The target is an antibiotic biosynthesis monooxygenase from Streptosporangiaceae.

Target sequence: MTVRVLLRYRGSEDEIGAAFHTISRKLQGTPGLLGSELWRDIGDSRAFVVSSEWTSREAFDTWERGPDHKATTQPLRPYHDSAGGRAFELVEVVAAYR

Starting minibinder sequence: SMEVLKEKAGKYIKENASKFTDDQLKDIGKDIDYYFTEFDDPEEALKFLITAFRALVPSYDFNSLEEILSPLAKVVKAAQ

Predicted starting complex, target first:
Amino acid sequence: MTVRVLLRYRGSEDEIGAAFHTISRKLQGTPGLLGSELWRDIGDSRAFVVSSEWTSREAFDTWERGPDHKATTQPLRPYHDSAGGRAFELVEVVAAYR
Amino acid sequence: SMEVLKEKAGKYIKENASKFTDDQLKDIGKDIDYYFTEFDDPEEALKFLITAFRALVPSYDFNSLEEILSPLAKVVKAAQ
């Protein structure tokens, strides 16, 4: 089953957007990565979510345990938002409709 | 190293475990592991960790933990 990884960030849209694009270019071709999106909270223009979709939990775990994940995702780390108490969310897609 | 911070934070939480629920302790443990594994700057990791803890357990005063770990984070950063 596919999984989604959600990470929360807070800051300037321009800086977060630039960091997201830098990371996304480096992630092209990653085994099991289906795509990623940057979401801006409609009610709070400084609150963002990066949502990535993976073919499986195992594909995400393999990449996360690999040598490159920390350096690749570093551009967004200064904007990390821990105010919700969770470092990130990992969810399995159990149902979907078009 | 970041392992010293992880160990010291873990010890503090274990010594104060009666003040947290089992679910809170589980989430606290995951955050300690995450922030002291994924971040290279120990002061940055500590800042995000304490912010996360204040959200997880708003009734607990984490100032004492922050005071214990802040000097250590500075020493660890200087050693990098």
């Amino acid at each position: 089953m596919t999984v989604r990884v959600l990470l929360r960030y807070r800051g300037s849209e321009d800086e977060i957007g630039a960091a997201f694009h830098t990371i996304s270019r480096k992630l092209q071709g990653t085994p099991g990565l289906l795509g990623s999106e940057l979401w801006r909270d409609i009610g709070d223009s400084r609150a963002f979510v990066v949502s990535s979709e993976w073919t499986s939990r195992e594909a995400f775990d393999t990449w996360e345990r690999g040598p490159d994940h920390k350096a690749t995702t570093q551009p967004l780390r200064p904007y990390h938002d821990s105010a919700g108490g969770r470092a990130f969310e990992l969810v399995e897609v159990v149902a979907a409709y078009r | 190293s970041m392992e010293v911070l992880k160990e010291k934070a873990g010890k503090y939480i274990k010594e104060n475990a009666s003040k947290f629920t089992d679910d809170q302790l589980k989430d606290i443990g995951k955050d300690i592991d995450y922030y002291f594994t994924e971040f290279d700057d120990p002061e940055e990791a500590l800042k995000f960790l304490i912010t996360a803890f204040r959200a997880l357990v708003p009734s607990y005063d984490f100032n004492s933990l922050e005071e214990i770990l802040s000097p250590l984070a500075k020493v660890v950063k200087a050693a990098q």

All structures and binding outcomes here come from computational prediction, and none has been measured experimentally.

## Trial 1: positions 39 and 51

Phe39→Gln/Thr51→Tyr is predicted to be strongly deleterious relative to the starting design, our first incumbent. The binder's loop residue Phe39 lies against the target's Arg77 and His80, and Thr51, in binder helix 3, rests on target Ala83. The variant has no reliable placement on the target. Losing an aromatic face could be responsible, as could crowding by tyrosine.

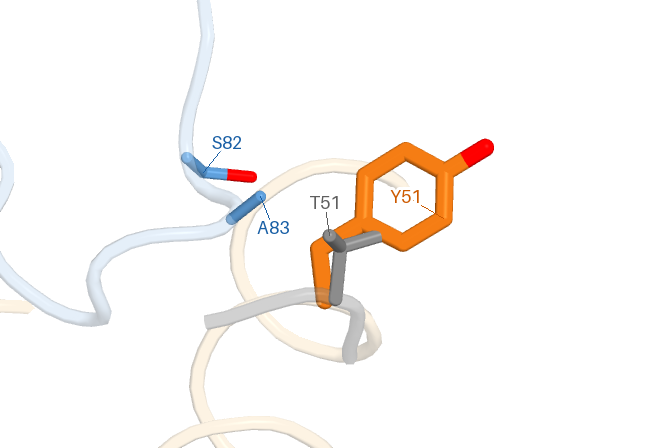
Thr51→Tyr overlaid on the incumbent's pose near target Ser82 and Ala83, with the old side chain gray, the new one orange and target residues blue. These views use one predicted model apiece and draw its polar contacts as dashes; the text follows the consensus of the predictions, so the two can differ.

## Trial 2: positions 31, 38 and 56

With Asp31→Thr/Glu38→Leu/Leu56→Val, computed binding goes down sharply. In the incumbent, Glu38 of helix 2 hydrogen-bonds to target His69 and forms a salt bridge with target Arg77. Asp31 only grazes the target's Gly85–Ala87 stretch, and Leu56 rests on Gly85. No dependable pose emerges. Leucine cannot supply glutamate's polar interactions, which makes it a plausible culprit, though it is not tested alone.

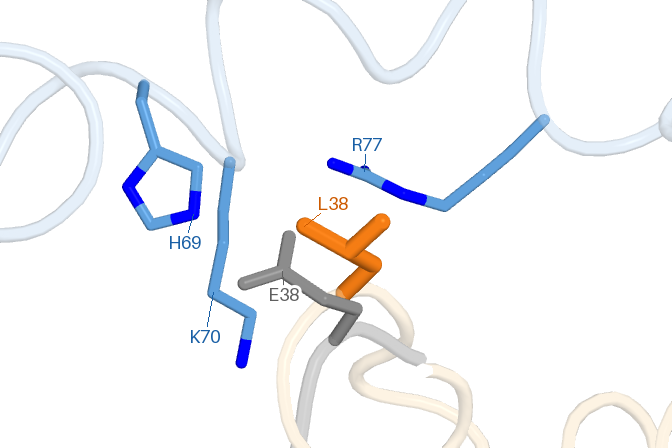
Glu38→Leu overlaid on the incumbent's pose, with target His69, Lys70 and Arg77.

## Trial 3: positions 38, 47 and 52

Glu38→Asp/Lys47→Glu/Ala52→Gly is expected to reduce affinity. Aspartate keeps the charge but is one methylene shorter. It loses the hydrogen bond to target His69 and the bridge to Arg77, while remaining near the target's like-charged Glu64. Binder position 47 makes no lasting contact either way, and Gly52 loosens the packing on target Gly85. Elsewhere, binder Asp27 gains a salt bridge to target Arg86, while binder Tyr34 and Tyr35 slip off Ala87. The result suggests that reach matters at position 38, as well as charge.

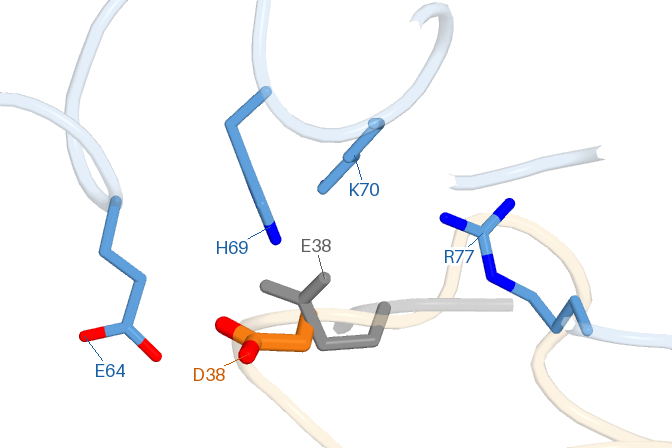
Glu38→Asp with target Glu64, His69, Lys70 and Arg77.

## Trial 4: positions 34 and 37

Predicted binding is greatly reduced by Tyr34→Ile/Thr37→Ser. Both sit in helix 2, where Tyr34 covers target Ala87 and Phe88 and Thr37 has a backbone-mediated hydrogen bond with target Lys70. The variant cannot be positioned with confidence. Serine could in principle keep such a bond, so suspicion falls more on isoleucine, which lacks the ring's broad surface.

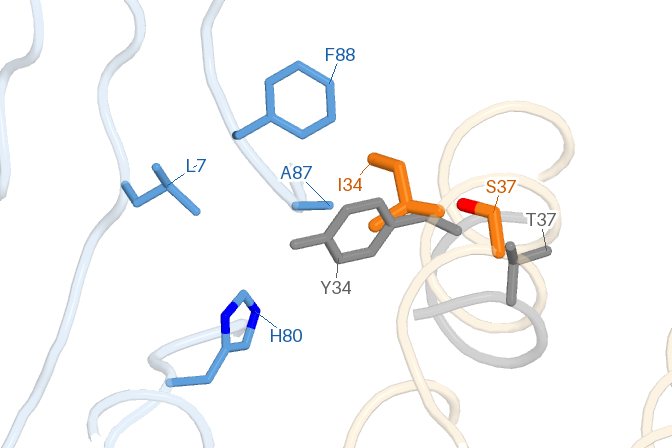
Tyr34→Ile/Thr37→Ser overlaid on the incumbent's pose, with target Leu7, His80, Ala87 and Phe88.

## Trial 5: positions 38 and 55

For Glu38→Pro/Ala55→Ser, the predicted effect is severely deleterious. Proline removes the carboxylate that engages target His69 and Arg77, and it may also distort helix 2. Serine adds a hydroxyl where Ala55, in helix 3, meets target Gly84. The binding mode becomes uncertain, so we cannot apportion the loss, although proline is chemically the harsher replacement.

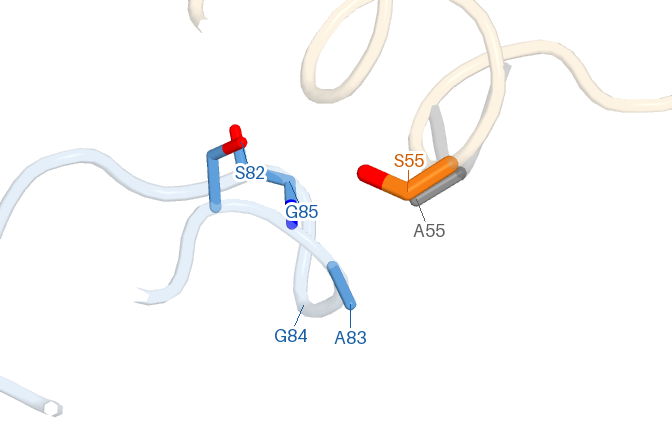
Ala55→Ser overlaid on the incumbent's pose, beside target Ser82, Ala83, Gly84 and Gly85.

## Trial 6: positions 30, 31 and 61

Lys30→Arg/Asp31→Asn/Asp61→Asn is predicted to be beneficial, and the variant becomes the incumbent. Where Lys30 had no persistent contact, Arg30 lies against target Phe88. Asn31 turns a glancing approach into hydrogen bonds with the backbone of target Gly85 and Ala87. Its amide can donate hydrogen bonds as well as accept them, which may suit this exposed loop better than a carboxylate does. Binder Asp27 also forms a salt bridge with target Arg86, while loop position 61 stays out of contact. The credit belongs to the three replacements jointly.

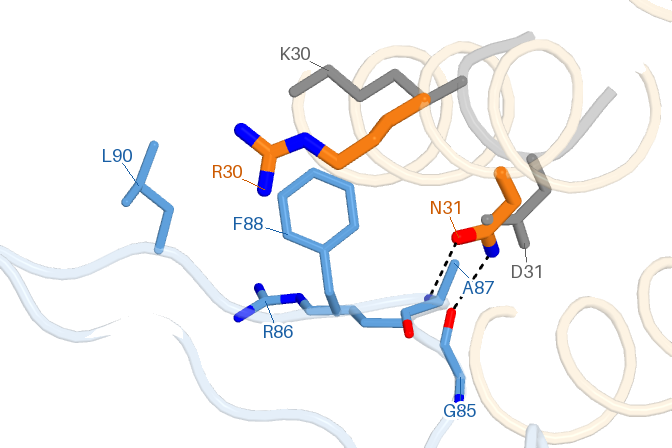
Asp31→Asn and Lys30→Arg with target Gly85, Arg86, Ala87, Phe88 and Leu90.

## Trial 7: position 55

Computed binding goes down with Ala55→His. Alanine touches only target Gly84, whereas histidine spreads over Ala83, Gly84 and Gly85 and hydrogen-bonds to the backbone of Ala83 and Gly84. These richer contacts do not explain the decline. Binder Glu38 now sits near target Glu64, so repulsion may contribute. Adding contacts does not guarantee a better prediction.

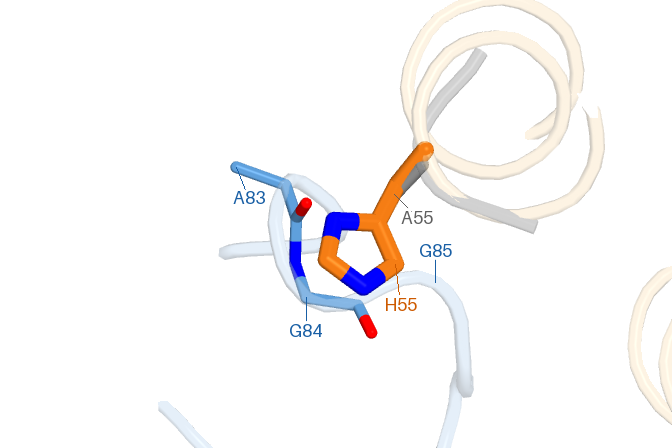
Ala55→His with target Ala83, Gly84 and Gly85.

## Trial 8: positions 31 and 38

Asn31→Glu/Glu38→Ser is expected to reduce affinity substantially. Glutamate at 31 lacks the donor group with which asparagine can address the backbone of target Gly85 and Ala87. Serine at 38 is short and uncharged, so it cannot reproduce the salt bridge to target Arg77. The prediction settles on no clear pose, and either replacement might be the cause.

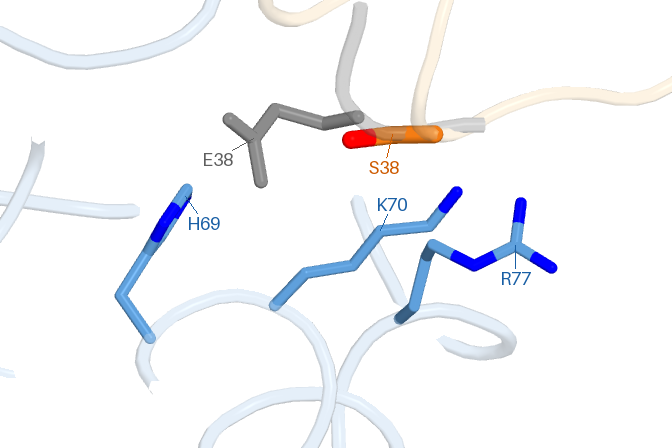
Glu38→Ser with target His69, Lys70 and Arg77.

## Trial 9: positions 27 and 40

Asp27→Glu/Asp40→Asn leaves predicted binding much reduced. In helix 2, Glu27 preserves both the packing and the salt bridge with target Arg86. In the binder's loop, Asn40 offers only a hydrogen bond to target Lys70, where Asp40 formed a salt bridge. Binder Glu38 also approaches target Glu64. The lost charge pair is the likeliest explanation, but an effect of lengthening residue 27 cannot be excluded.

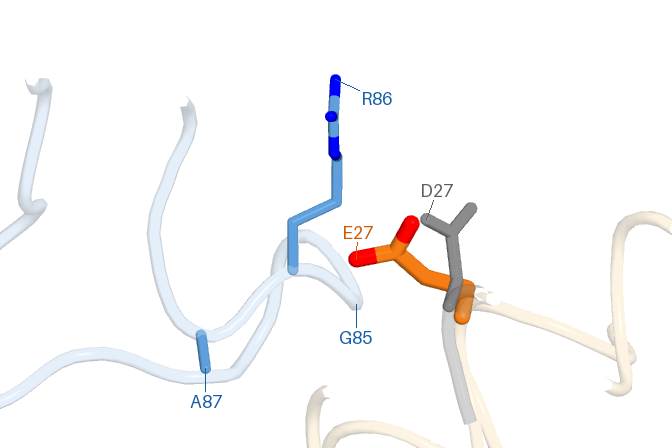
Asp27→Glu with target Gly85, Arg86 and Ala87.

## Trial 10: positions 39 and 51

Under Phe39→Gln/Thr51→Leu, computed binding goes down steeply, and no trustworthy pose is found. Leucine is a smaller substitute than tyrosine at the position that began beside target Ala83, yet the outcome matches trial 1. The shared Gln39 suggests that target Arg77 and His80 favor an aromatic partner. However, both variants also enlarge residue 51.

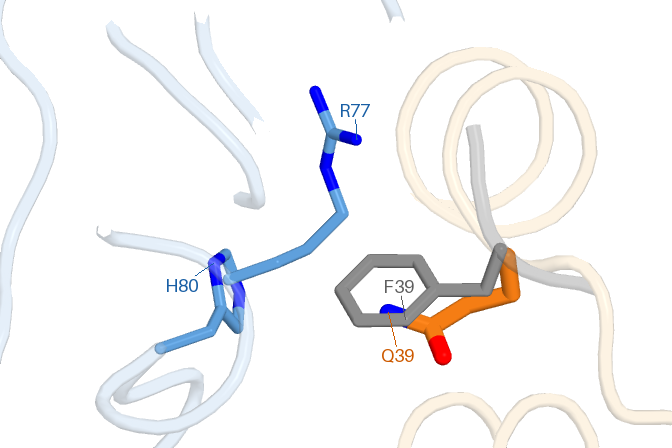
Phe39→Gln overlaid on the incumbent's pose, with target Arg77 and His80.

## Trial 11: positions 38 and 55

The pair Glu38→Arg/Ala55→Ser is predicted to be deleterious. Arg38 gives up target His69 and Arg77, instead forming a salt bridge with Glu64 and touching Phe88. Ser55 adds a hydrogen bond to the backbone of target Gly84. Meanwhile, binder Arg30 leaves Phe88 and nears the positive Arg86, and binder Asn31 loses its bond to Ala87. Reversing the charge finds a new partner, apparently at the expense of contacts along helix 2.

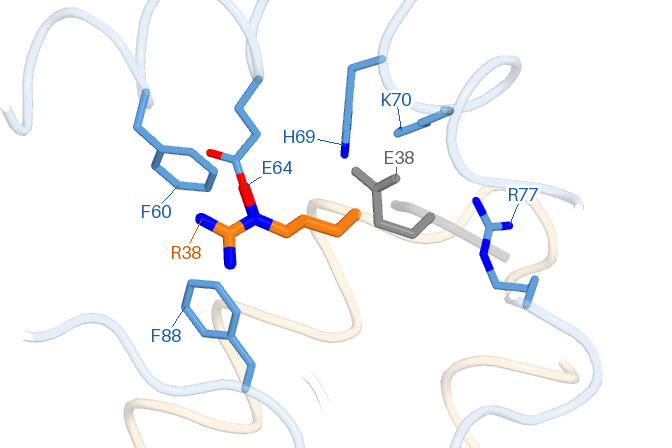
Glu38→Arg with target Phe60, Glu64, His69, Lys70, Arg77 and Phe88.

## Trial 12: position 50

Predicted binding is improved by Ile50→Leu, which is carried forward in the new incumbent. Neither side chain at this helix 3 position has sustained contact with the target. Elsewhere, binder Tyr34 gains packing on target His80, but binder Leu56 eases away from Gly85 and Arg30 approaches the target's like-charged Arg57. These mixed shifts give no clear explanation. Leucine generally favors helices more than isoleucine does, so the benefit may arise within the binder.

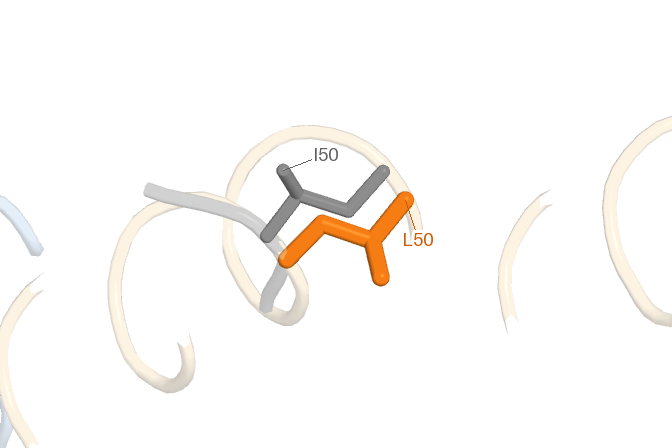
Ile50→Leu, with no target residue near enough to be drawn.

## Trial 13: positions 31 and 52

Asn31→Trp/Ala52→Leu is expected to cause a large reduction in affinity. Both binder positions face target Gly85, with Asn31 bonding to the loop backbone and Ala52 packing against it. The variant has no well-defined pose. Bulky side chains could hold this loop away from the binder, and tryptophan also sacrifices the side-chain amide.

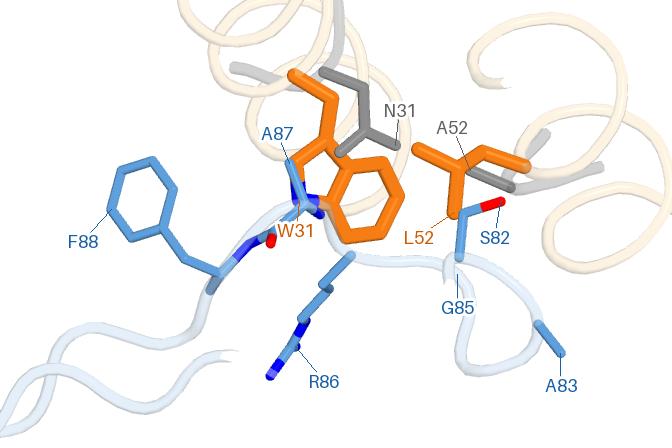
Asn31→Trp/Ala52→Leu overlaid on the incumbent's pose, with target Ser82, Ala83, Gly85, Arg86, Ala87 and Phe88.

## Trial 14: positions 52 and 56

Ala52→Leu/Leu56→Tyr also proves strongly deleterious in the prediction. In the incumbent, Ala52 rests on target Gly85 and Leu56 merely brushes it. Enlarging both leaves the docking unresolved. Leu52 is common to this trial and the previous one, which suggests little room beside the glycine, although its effect is never isolated.

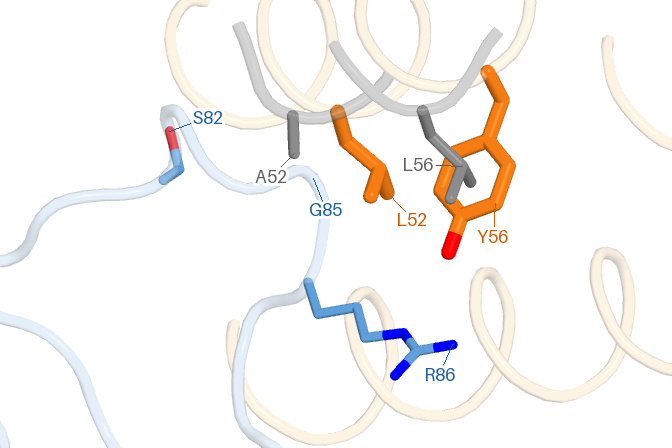
Ala52→Leu/Leu56→Tyr overlaid on the incumbent's pose, with target Ser82, Gly85 and Arg86.

## Trial 15: position 34

Tyr34→Ala alone makes computed binding go down drastically. The tyrosine spans target His80, Ala87 and Phe88, and without it the binder has no convincing pose. Because this is a single replacement, the loss can be assigned to position 34. Together with trial 4, it suggests that this patch calls for a large aromatic side chain.

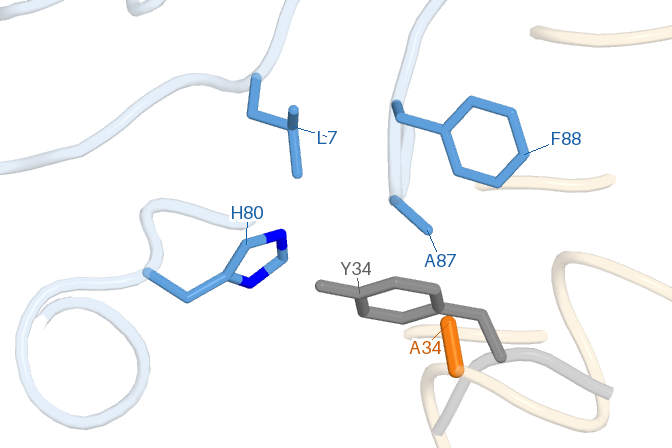
Tyr34→Ala with target Leu7, His80, Ala87 and Phe88.

## Trial 16: positions 48 and 52

Phe48→Leu/Ala52→Gly is expected to enhance affinity, so this variant takes over as the incumbent. Leu48 keeps the packing on target His80 and Ser82 and the backbone-mediated hydrogen bond with Ser82. Gly52 only skims Ser82 and Gly85. Binder Asn31 now also packs against target Arg86 and Ala87, binder Leu56 returns to Gly85, and Arg30 moves clear of target Arg57.

Smaller side chains on helix 3 may let the target loop settle more snugly. Gly52 also appeared in the weaker design of trial 3, alongside different replacements, so we cannot call it beneficial by itself.

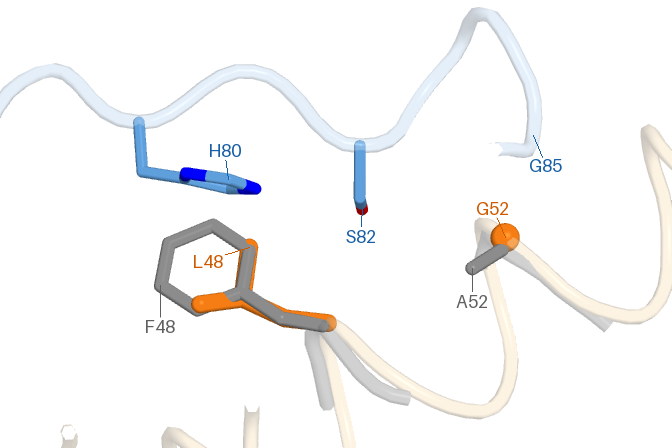
Phe48→Leu/Ala52→Gly with target His80, Ser82 and Gly85.

## Trial 17: position 35

With Tyr35→Leu, predicted binding is heavily reduced. This helix 2 tyrosine hydrogen-bonds to target His80 and packs on both His80 and Ala87. The leucine variant yields no credible pose. Hydrophobic character alone seems insufficient, though the trial cannot distinguish loss of the ring from loss of the hydroxyl.

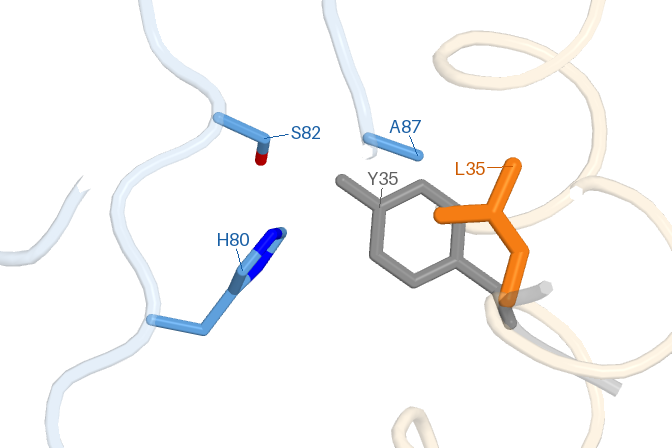
Tyr35→Leu with target His80, Ser82 and Ala87.

## The final design and the target's preferences

The best design is the incumbent from trial 16, carrying Lys30→Arg/Asp31→Asn/Phe48→Leu/Ile50→Leu/Ala52→Gly/Asp61→Asn. Its predicted binding is greatly improved over the start, and its interface is modelled with confidence.

Final sequence: SMEVLKEKAGKYIKENASKFTDDQLKDIGRNIDYYFTEFDDPEEALKLLLTGFRALVPSYNFNSLEEILSPLAKVVKAAQ

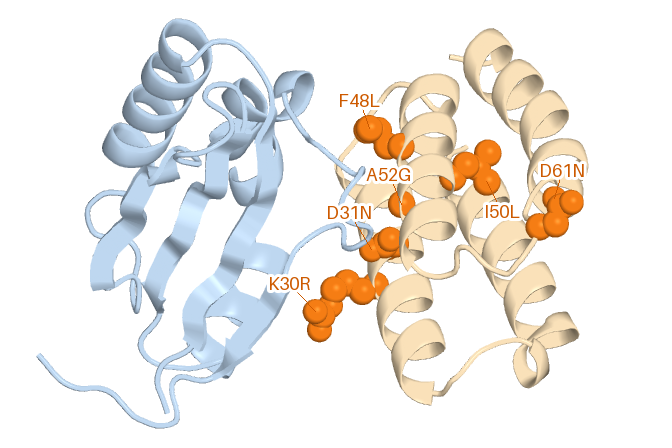
The whole final complex, with the target pale blue, the binder pale orange and side chains that differ from the start shown as orange spheres.

The predictions favor an aromatic center on the binder. Tyr34 covers target Leu7, His80, Ala87 and Phe88, and Tyr35 engages His80 and Ala87. Single replacements support both tyrosines, while the case for Phe39 against target Arg77 and His80 rests on paired replacements.

Around that center, they favor acidic residues facing the target's basic ones: Glu38 reaching Arg77 and His69, Asp40 paired with Lys70, and Asp27 with Arg86. Along the target's Gly85–Phe88 loop, the preferred combination is a neutral amide, Asn31, for the backbone and Arg30 for the Phe88 ring. On helix 3, the favored set is Leu48 against target His80 and Ser82, small residues at 52 and 55, Leu56 on target Gly85, and Leu50 away from the interface.

The predictions argue against exchanging the aromatic residues for non-aromatic ones, shortening Glu38 or altering its charge, neutralizing Asp40, and adding bulk at binder positions 31, 51, 52 and 55, opposite the target's Ala83–Gly85 loop.